# Side-chain replacements in a minibinder against a bacterial four-helix bundle protein

The target is a four-helix bundle protein from bacteria.

Target sequence: MALVAKHFLKKGDSSDLVDRMAKNVLQLAELLVLDVKQGASSKDIQRRLSSMTGAMIQLEGYLESPKRERRIT

Starting binder: PSEKRRILRRFRKLARAWMRAQRRFRIIVRRLNGGGDDDDVEEEDEYEDVDEDEGAPTTIPVILAQIEKIALRLKKLTILIIRFARNNR

Predicted structure:
Amino acid sequence: MALVAKHFLKKGDSSDLVDRMAKNVLQLAELLVLDVKQGASSKDIQRRLSSMTGAMIQLEGYLESPKRERRIT
Amino acid sequence: PSEKRRILRRFRKLARAWMRAQRRFRIIVRRLNGGGDDDDVEEEDEYEDVDEDEGAPTTIPVILAQIEKIALRLKKLTILIIRFARNNR
């Protein structure tokens, strides 16, 4: 039971998190482009940049997942 | 495996360009505001880009155009990442 739950958690959790975080990065990127076109203030743009950087770091971590797919032979 | 590794490599390349552009944007804004009240954490990493690029963006419109270009590339890549994640569900 614990082995099966561990297996599902590993796979489902990682894939779902990648999907959600990539959607978050996508949405932030679209909002940033809009902010630039509409002449948003420097502070608003800095806030958006910081949010995107955080989301990108998390997305990288999920993509990098220790399951580098059997490279560990 | 090779698809995931290729996506990760492209993502990291864009992330490096993003970090450089974000750093330059903060430098330009800080210069305009006379040392504003941004974050305290950024002080250690600024020497890397400032020294070499005299052709680097010096105005807000120029750096914002570069940031927009990187953001558009990130949009394309995140769409690929979303498809990849759904195929591995």

Nothing here is tested experimentally: all structures and effects on binding are computed predictions.

## 1. Arg12Tyr and Leu64Phe

Arg12Tyr and Leu64Phe, placed in the starting binder, shift predicted binding very unfavorably. Originally, Arg12 on helix 1 forms salt bridges with target Glu60 and Glu64, and Leu64 on helix 3 rests against target Val36 and Ile45. The variant cannot be positioned reliably. Lost charge pairing or aromatic crowding could be responsible, and the starting design remains the incumbent.

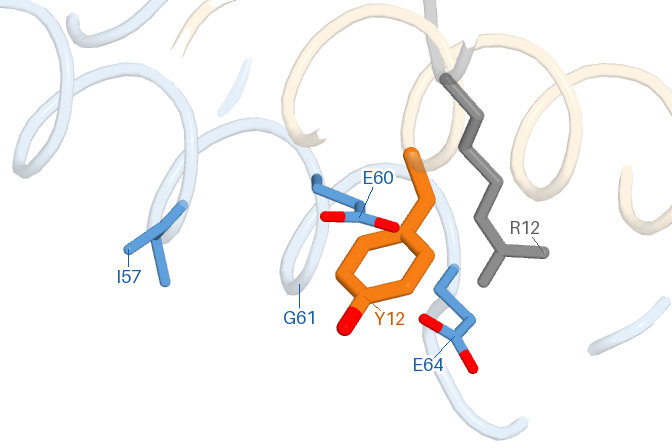
Arg12Tyr near target Glu60 and Glu64, with the variant overlaid on the earlier pose (old side chain gray, new orange, target residues blue). Here and below, any dashes link polar atoms that lie close in one sampled model; the text follows the consensus of the predictions, so the two can differ.

## 2. Gln22Met and Ile81Tyr

The modelled outcome of Gln22Met with Ile81Tyr is a large loss of target engagement. In the incumbent, Gln22 on helix 1 touches target Leu49 and hydrogen-bonds to Thr53, while Ile81 on helix 3 fits against target Ala22, Leu59 and Leu63. Again no dependable binding arrangement emerges. Methionine is a poor hydrogen-bond partner and tyrosine may be too bulky, but their effects are not separated.

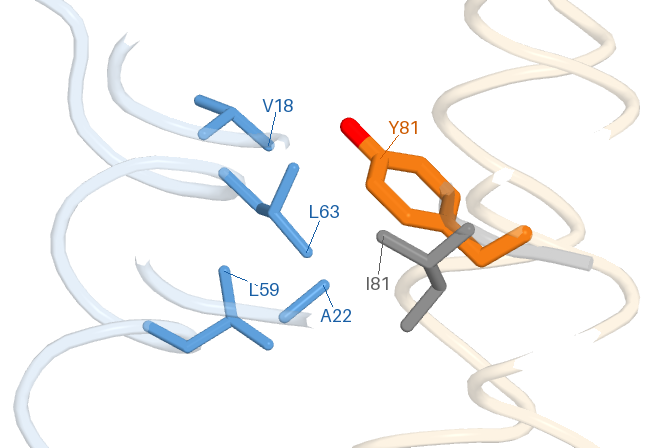
Ile81Tyr beside target Val18, Ala22, Leu59 and Leu63.

## 3. Lys75Ile

According to the model, Lys75Ile likely enhances binding. Both side chains at this helix 3 position contact target Leu26, Ala29 and Glu30. The lysine forms no salt bridge with the glutamate, so a branched hydrocarbon plausibly suits this largely nonpolar patch better. Binder Lys4 also gains a hydrogen bond to the backbone of target Ser65. The variant becomes the incumbent.

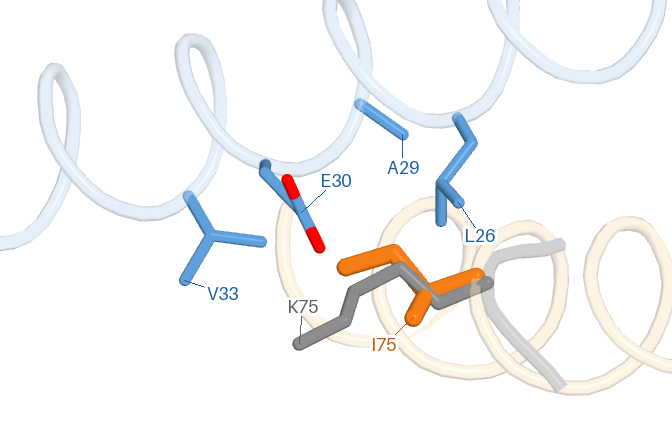
Lys75Ile with target Leu26, Ala29, Glu30 and Val33.

## 4. Ile82Leu

Introducing Ile82Leu into the incumbent moves predicted binding in an unfavorable direction. Leucine keeps isoleucine's contacts with target Ala22 and Lys23 and adds Asp19. However, its helix 3 neighbors Ile81 and Ala85 lose target Ala22 and Asp19, respectively. The altered branching may disturb how the end of this helix sits, and the replacement is dropped.

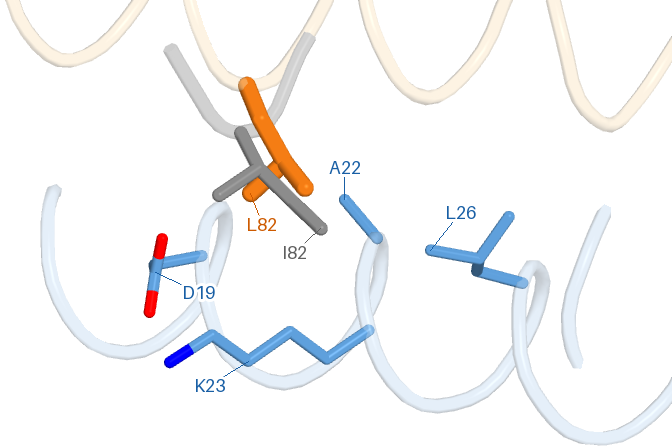
Ile82Leu near target Asp19, Ala22, Lys23 and Leu26.

## 5. Phe11Leu and Arg12Ile

For Phe11Leu with Arg12Ile, the computed result is a severe loss of engagement. Phe11 on helix 1 covers target Met56, Leu59, Glu60 and Leu63, whereas the smaller leucine reaches only Leu59 and Glu60. Ile12 touches target Glu60 but cannot replace either of arginine's salt bridges. Both nonpolar coverage and charge pairing shrink, and either may explain the decline.

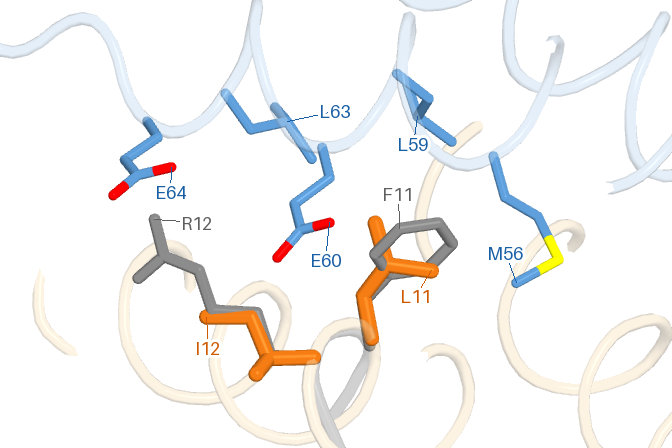
Phe11Leu and Arg12Ile facing target Met56, Leu59, Glu60, Leu63 and Glu64.

## 6. Phe25Trp and Ile82Val

The model indicates that Phe25Trp with Ile82Val likely diminishes binding. On helix 1, tryptophan retains phenylalanine's contacts with target Ser42, Ile45, Gln46 and Leu49 and adds a hydrogen bond to the Ser42 backbone. Val82 leaves target Ala22 and Lys23 for Phe8 and Leu9, and binder Ile81 and Ala85 each lose a contact. This suggests a rearrangement around the end of helix 3, although neither replacement is tested alone.

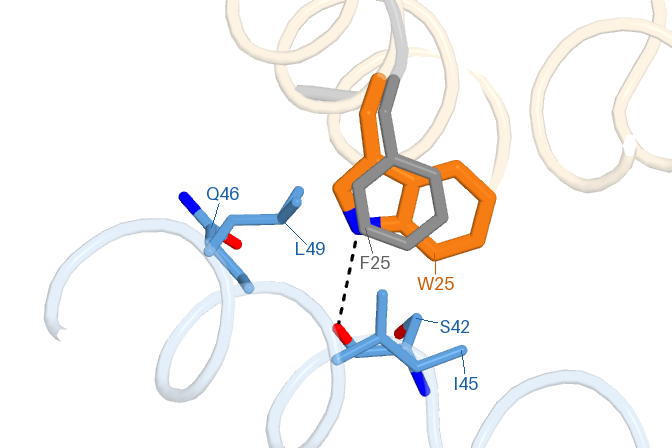
Phe25Trp with target Ser42, Ile45, Gln46 and Leu49, the old binder overlaid on the new pose.

## 7. Glu68Asp and Asn88Tyr

Glu68Asp and Asn88Tyr, placed in the incumbent, shift predicted binding sharply for the worse. Glu68 on helix 3 lies along target Val33, Val36 and Lys37, while the shorter aspartate reaches only Val33. Asn88 grazes target Ser15, and tyrosine there finds no stable partner. Reduced reach at position 68 may contribute, but these modest changes do not fully explain so large a drop.

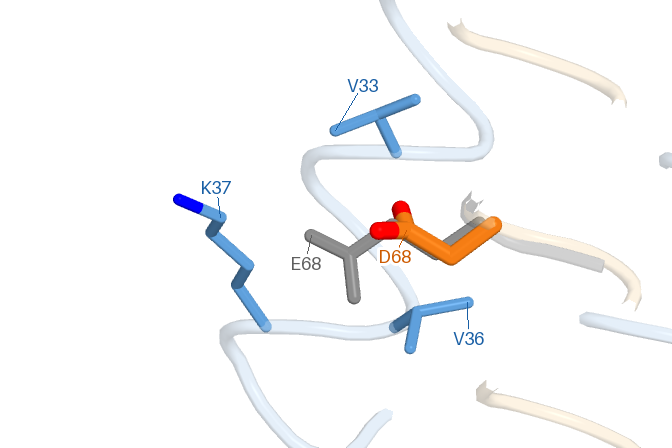
Glu68Asp beside target Val33, Val36 and Lys37.

## 8. Ala85Ile

The predicted outcome of Ala85Ile is weaker engagement. Alanine, near the end of helix 3, sits against target Val18 and Asp19. Isoleucine keeps only Val18, and binder Ile81 loses target Ala22. Although binder Leu74 and Thr78 gain contacts, the larger side chain may hold the helix end away from the target.

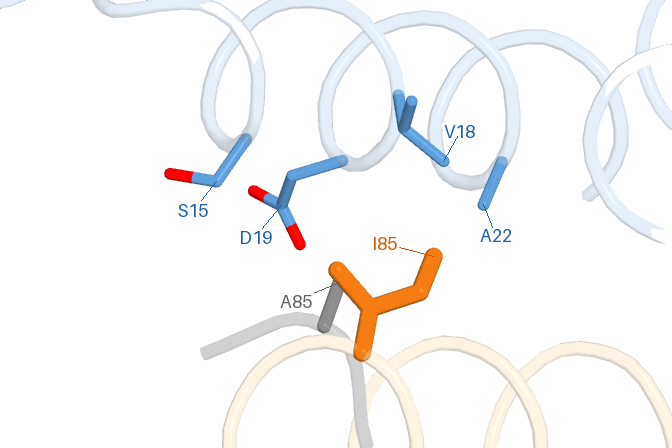
Ala85Ile near target Ser15, Val18, Asp19 and Ala22.

## 9. Ala71Val and Ala85Ser

By the model's estimate, Ala71Val with Ala85Ser likely reduces binding. Ala71 on helix 3 only brushes target Ala29, Leu32 and Val33. Valine packs against Ala29, Val33 and Met52, but nearby binder Ile67 and Glu68 lose target Leu32 and Val36, respectively. Ser85, like Ile85, retains target Val18 without Asp19. Crowding at position 71 or polarity at 85 could each be responsible.

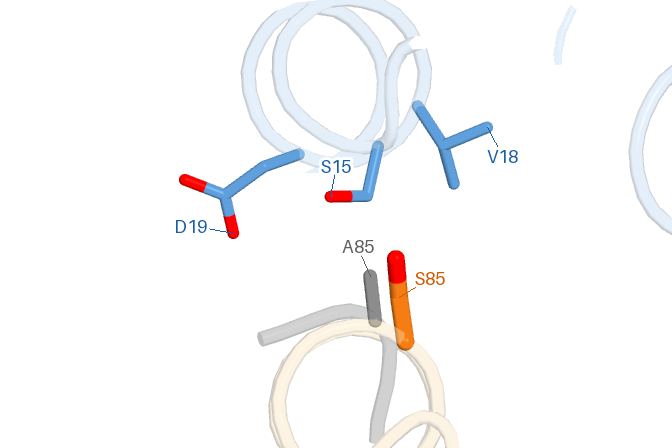
Ala85Ser with target Ser15, Val18 and Asp19.

## 10. Ala15Leu and Phe25Tyr

Ala15Leu and Phe25Tyr, added to the incumbent, leave predicted binding about where it stands. On helix 1, Leu15 turns alanine's marginal contact with target Met56 into fuller packing, and Tyr25 meets the same target residues as phenylalanine. Binder Lys4 loses its bond to target Ser65, and binder Glu68 loses target Val36. Gains and losses may cancel, and the pair is not kept.

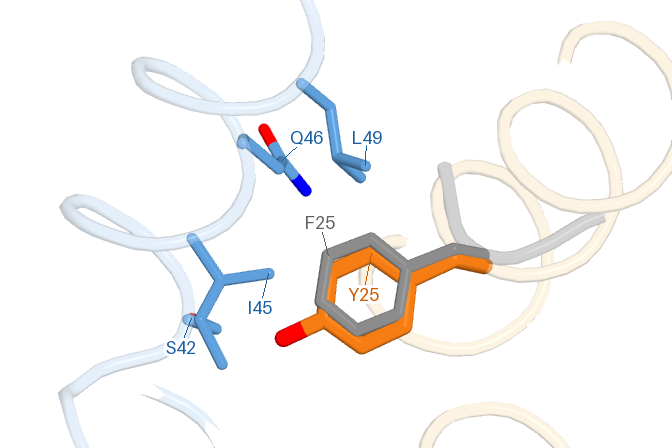
Phe25Tyr against target Ser42, Ile45, Gln46 and Leu49.

## 11. Thr78Val and Ile81Met

Thr78Val with Ile81Met results in a large loss of modelled engagement. Valine preserves threonine's contacts with target Val25 and Leu26 and adds Ala22. Met81 keeps target Leu59 and Leu63 but gives up Ala22, and binder Ala85 loses target Asp19. Together with step 2, this hints that isoleucine's compact shape matters at position 81, though both steps include a second replacement.

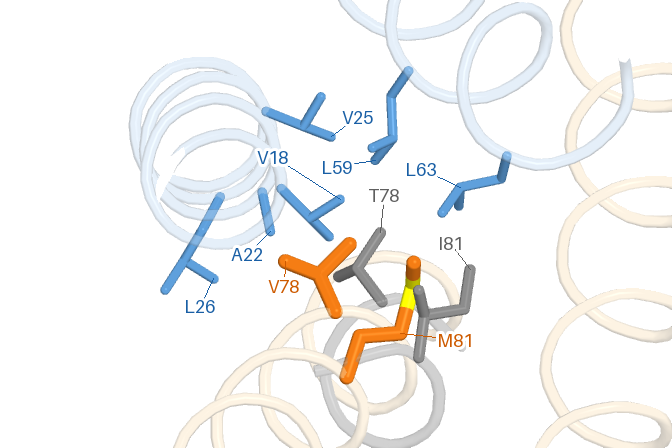
Thr78Val and Ile81Met among target Val18, Ala22, Val25, Leu26, Leu59 and Leu63.

## 12. Lys4Arg and Thr78Met

The model suggests that Lys4Arg with Thr78Met likely strengthens binding. Met78 extends threonine's reach from target Val25 and Leu26 to include Ala22 and Leu59, while binder Ile79 loses target Leu26. Arg4 on helix 1 keeps lysine's hydrogen bond to the target Leu63 backbone, but loses the packing there and the bond to Ser65. A long, flexible side chain filling the space between target helices is a plausible explanation, though untested alone. Both replacements enter the incumbent.

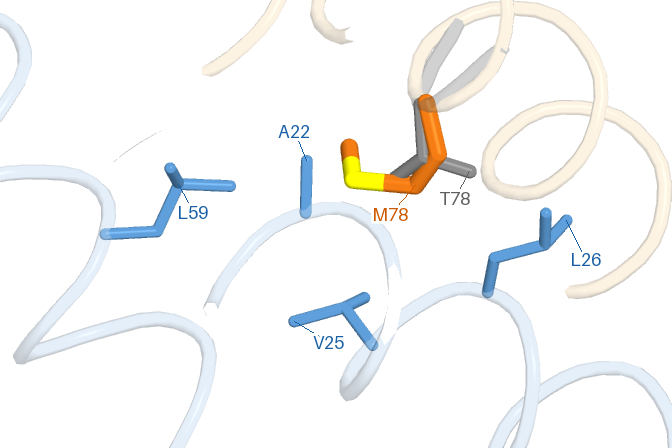
Thr78Met with target Ala22, Val25, Leu26 and Leu59.

## 13. Phe25Tyr

Phe25Tyr, placed alone in the new incumbent, shifts predicted binding favorably. The ring still lies against target Ser42, Ile45, Gln46 and Leu49, and binder Gln22 loses its hydrogen bond to target Thr53, so the contacts do not explain the gain. A hydroxyl may suit this partly polar site. The neutral result in step 10 could reflect the accompanying Leu15 or the earlier background. Tyr25 is carried forward.

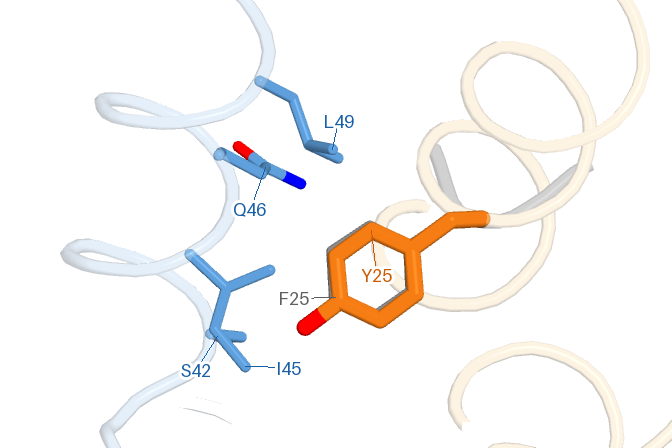
Phe25Tyr beside target Ser42, Ile45, Gln46 and Leu49.

## 14. Ile82Arg

The computed outcome of Ile82Arg is essentially no change in engagement. Arginine maintains the contacts with target Ala22 and Lys23 and adds a salt bridge to Asp19. The cost of desolvating the charges, or the nearness of positive Lys23, may offset that bridge. The incumbent retains Ile82.

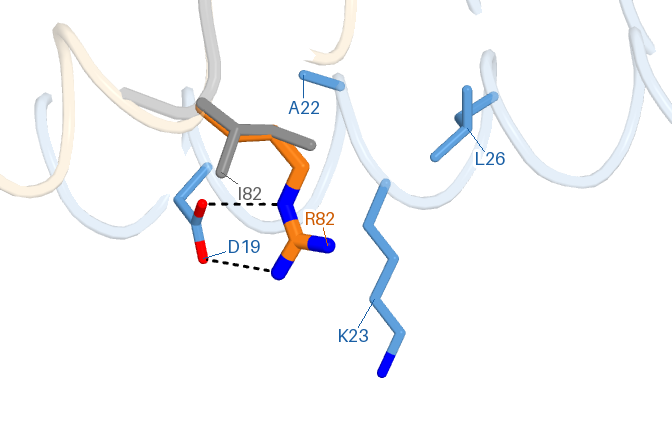
Ile82Arg near target Asp19, Ala22, Lys23 and Leu26.

## 15. Ala15Phe

In the model, Ala15Phe likely has little effect on binding. Where alanine skims target Met56, phenylalanine covers Thr53, Met56 and Ile57, and binder Gln22 regains its hydrogen bond. However, binder Phe11 and Met19 lose target Leu63 and Thr53, respectively, and the salt bridge from binder Glu68 to target Lys37 disappears. Bulk here seems to trade one contact for another, and Ala15 stays.

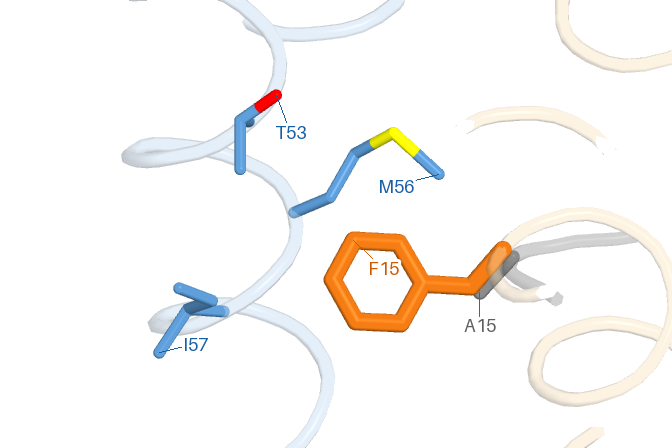
Ala15Phe against target Thr53, Met56 and Ile57.

## 16. Tyr25Leu and Glu68Lys

Tyr25Leu and Glu68Lys, introduced into the incumbent, shift predicted binding unfavorably. Leu25 keeps target Gln46 but loses the ring's contacts with Ser42, Ile45 and Leu49. Lys68 lies along target Val33, Val36 and Lys37, but puts a like charge where glutamate forms a salt bridge with Lys37. Either change could account for the decline, and neither is kept.

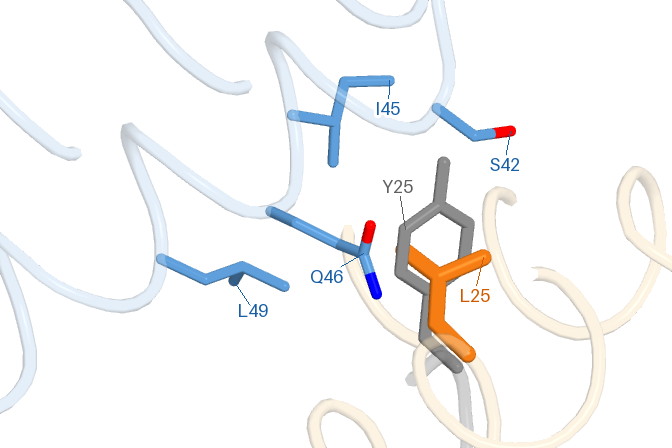
Tyr25Leu with target Ser42, Ile45, Gln46 and Leu49.

## What the predictions favor

The best design is the incumbent from step 13, carrying Lys4Arg, Phe25Tyr, Lys75Ile and Thr78Met. Its interface is modelled with confidence, and its predicted binding is far better than that of the start.

Final binder: PSERRRILRRFRKLARAWMRAQRRYRIIVRRLNGGGDDDDVEEEDEYEDVDEDEGAPTTIPVILAQIEKIALRLIKLMILIIRFARNNR

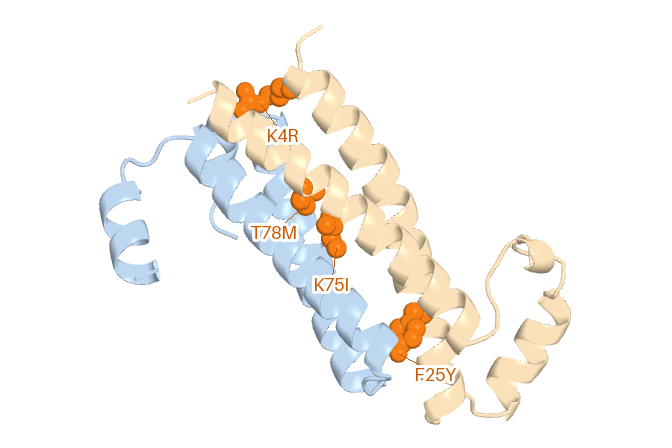
The final complex, with the target pale blue, the binder pale orange and side chains that differ from the start as orange spheres.

The predictions favor a nonpolar core bordered by complementary charges. On binder helix 1, Phe11 covers target Met56, Leu59 and Leu63, and Trp18, never varied, spans target Leu32, Leu49, Met52 and Met56. Position 25 appears to need an aromatic ring, preferably tyrosine. On helix 3, isoleucine is favored at position 75 against target Leu26 and Ala29. The best design also has methionine at 78, compact isoleucine at 81 and small alanine at 85. At the edges, binder Arg12 pairs with target Glu60 and Glu64, and binder Glu68 with target Lys37.

Leucine at binder position 82 and isoleucine at 85 are disfavored on their own. Removing the positive charge at 12, shortening or reversing the charge at 68, and replacing Ile81 also appear best avoided, although that evidence comes from paired replacements. Extra bulk at 15 and an added salt bridge at 82 bring no predicted benefit, so a new contact seems most useful when it leaves the neighboring fit intact.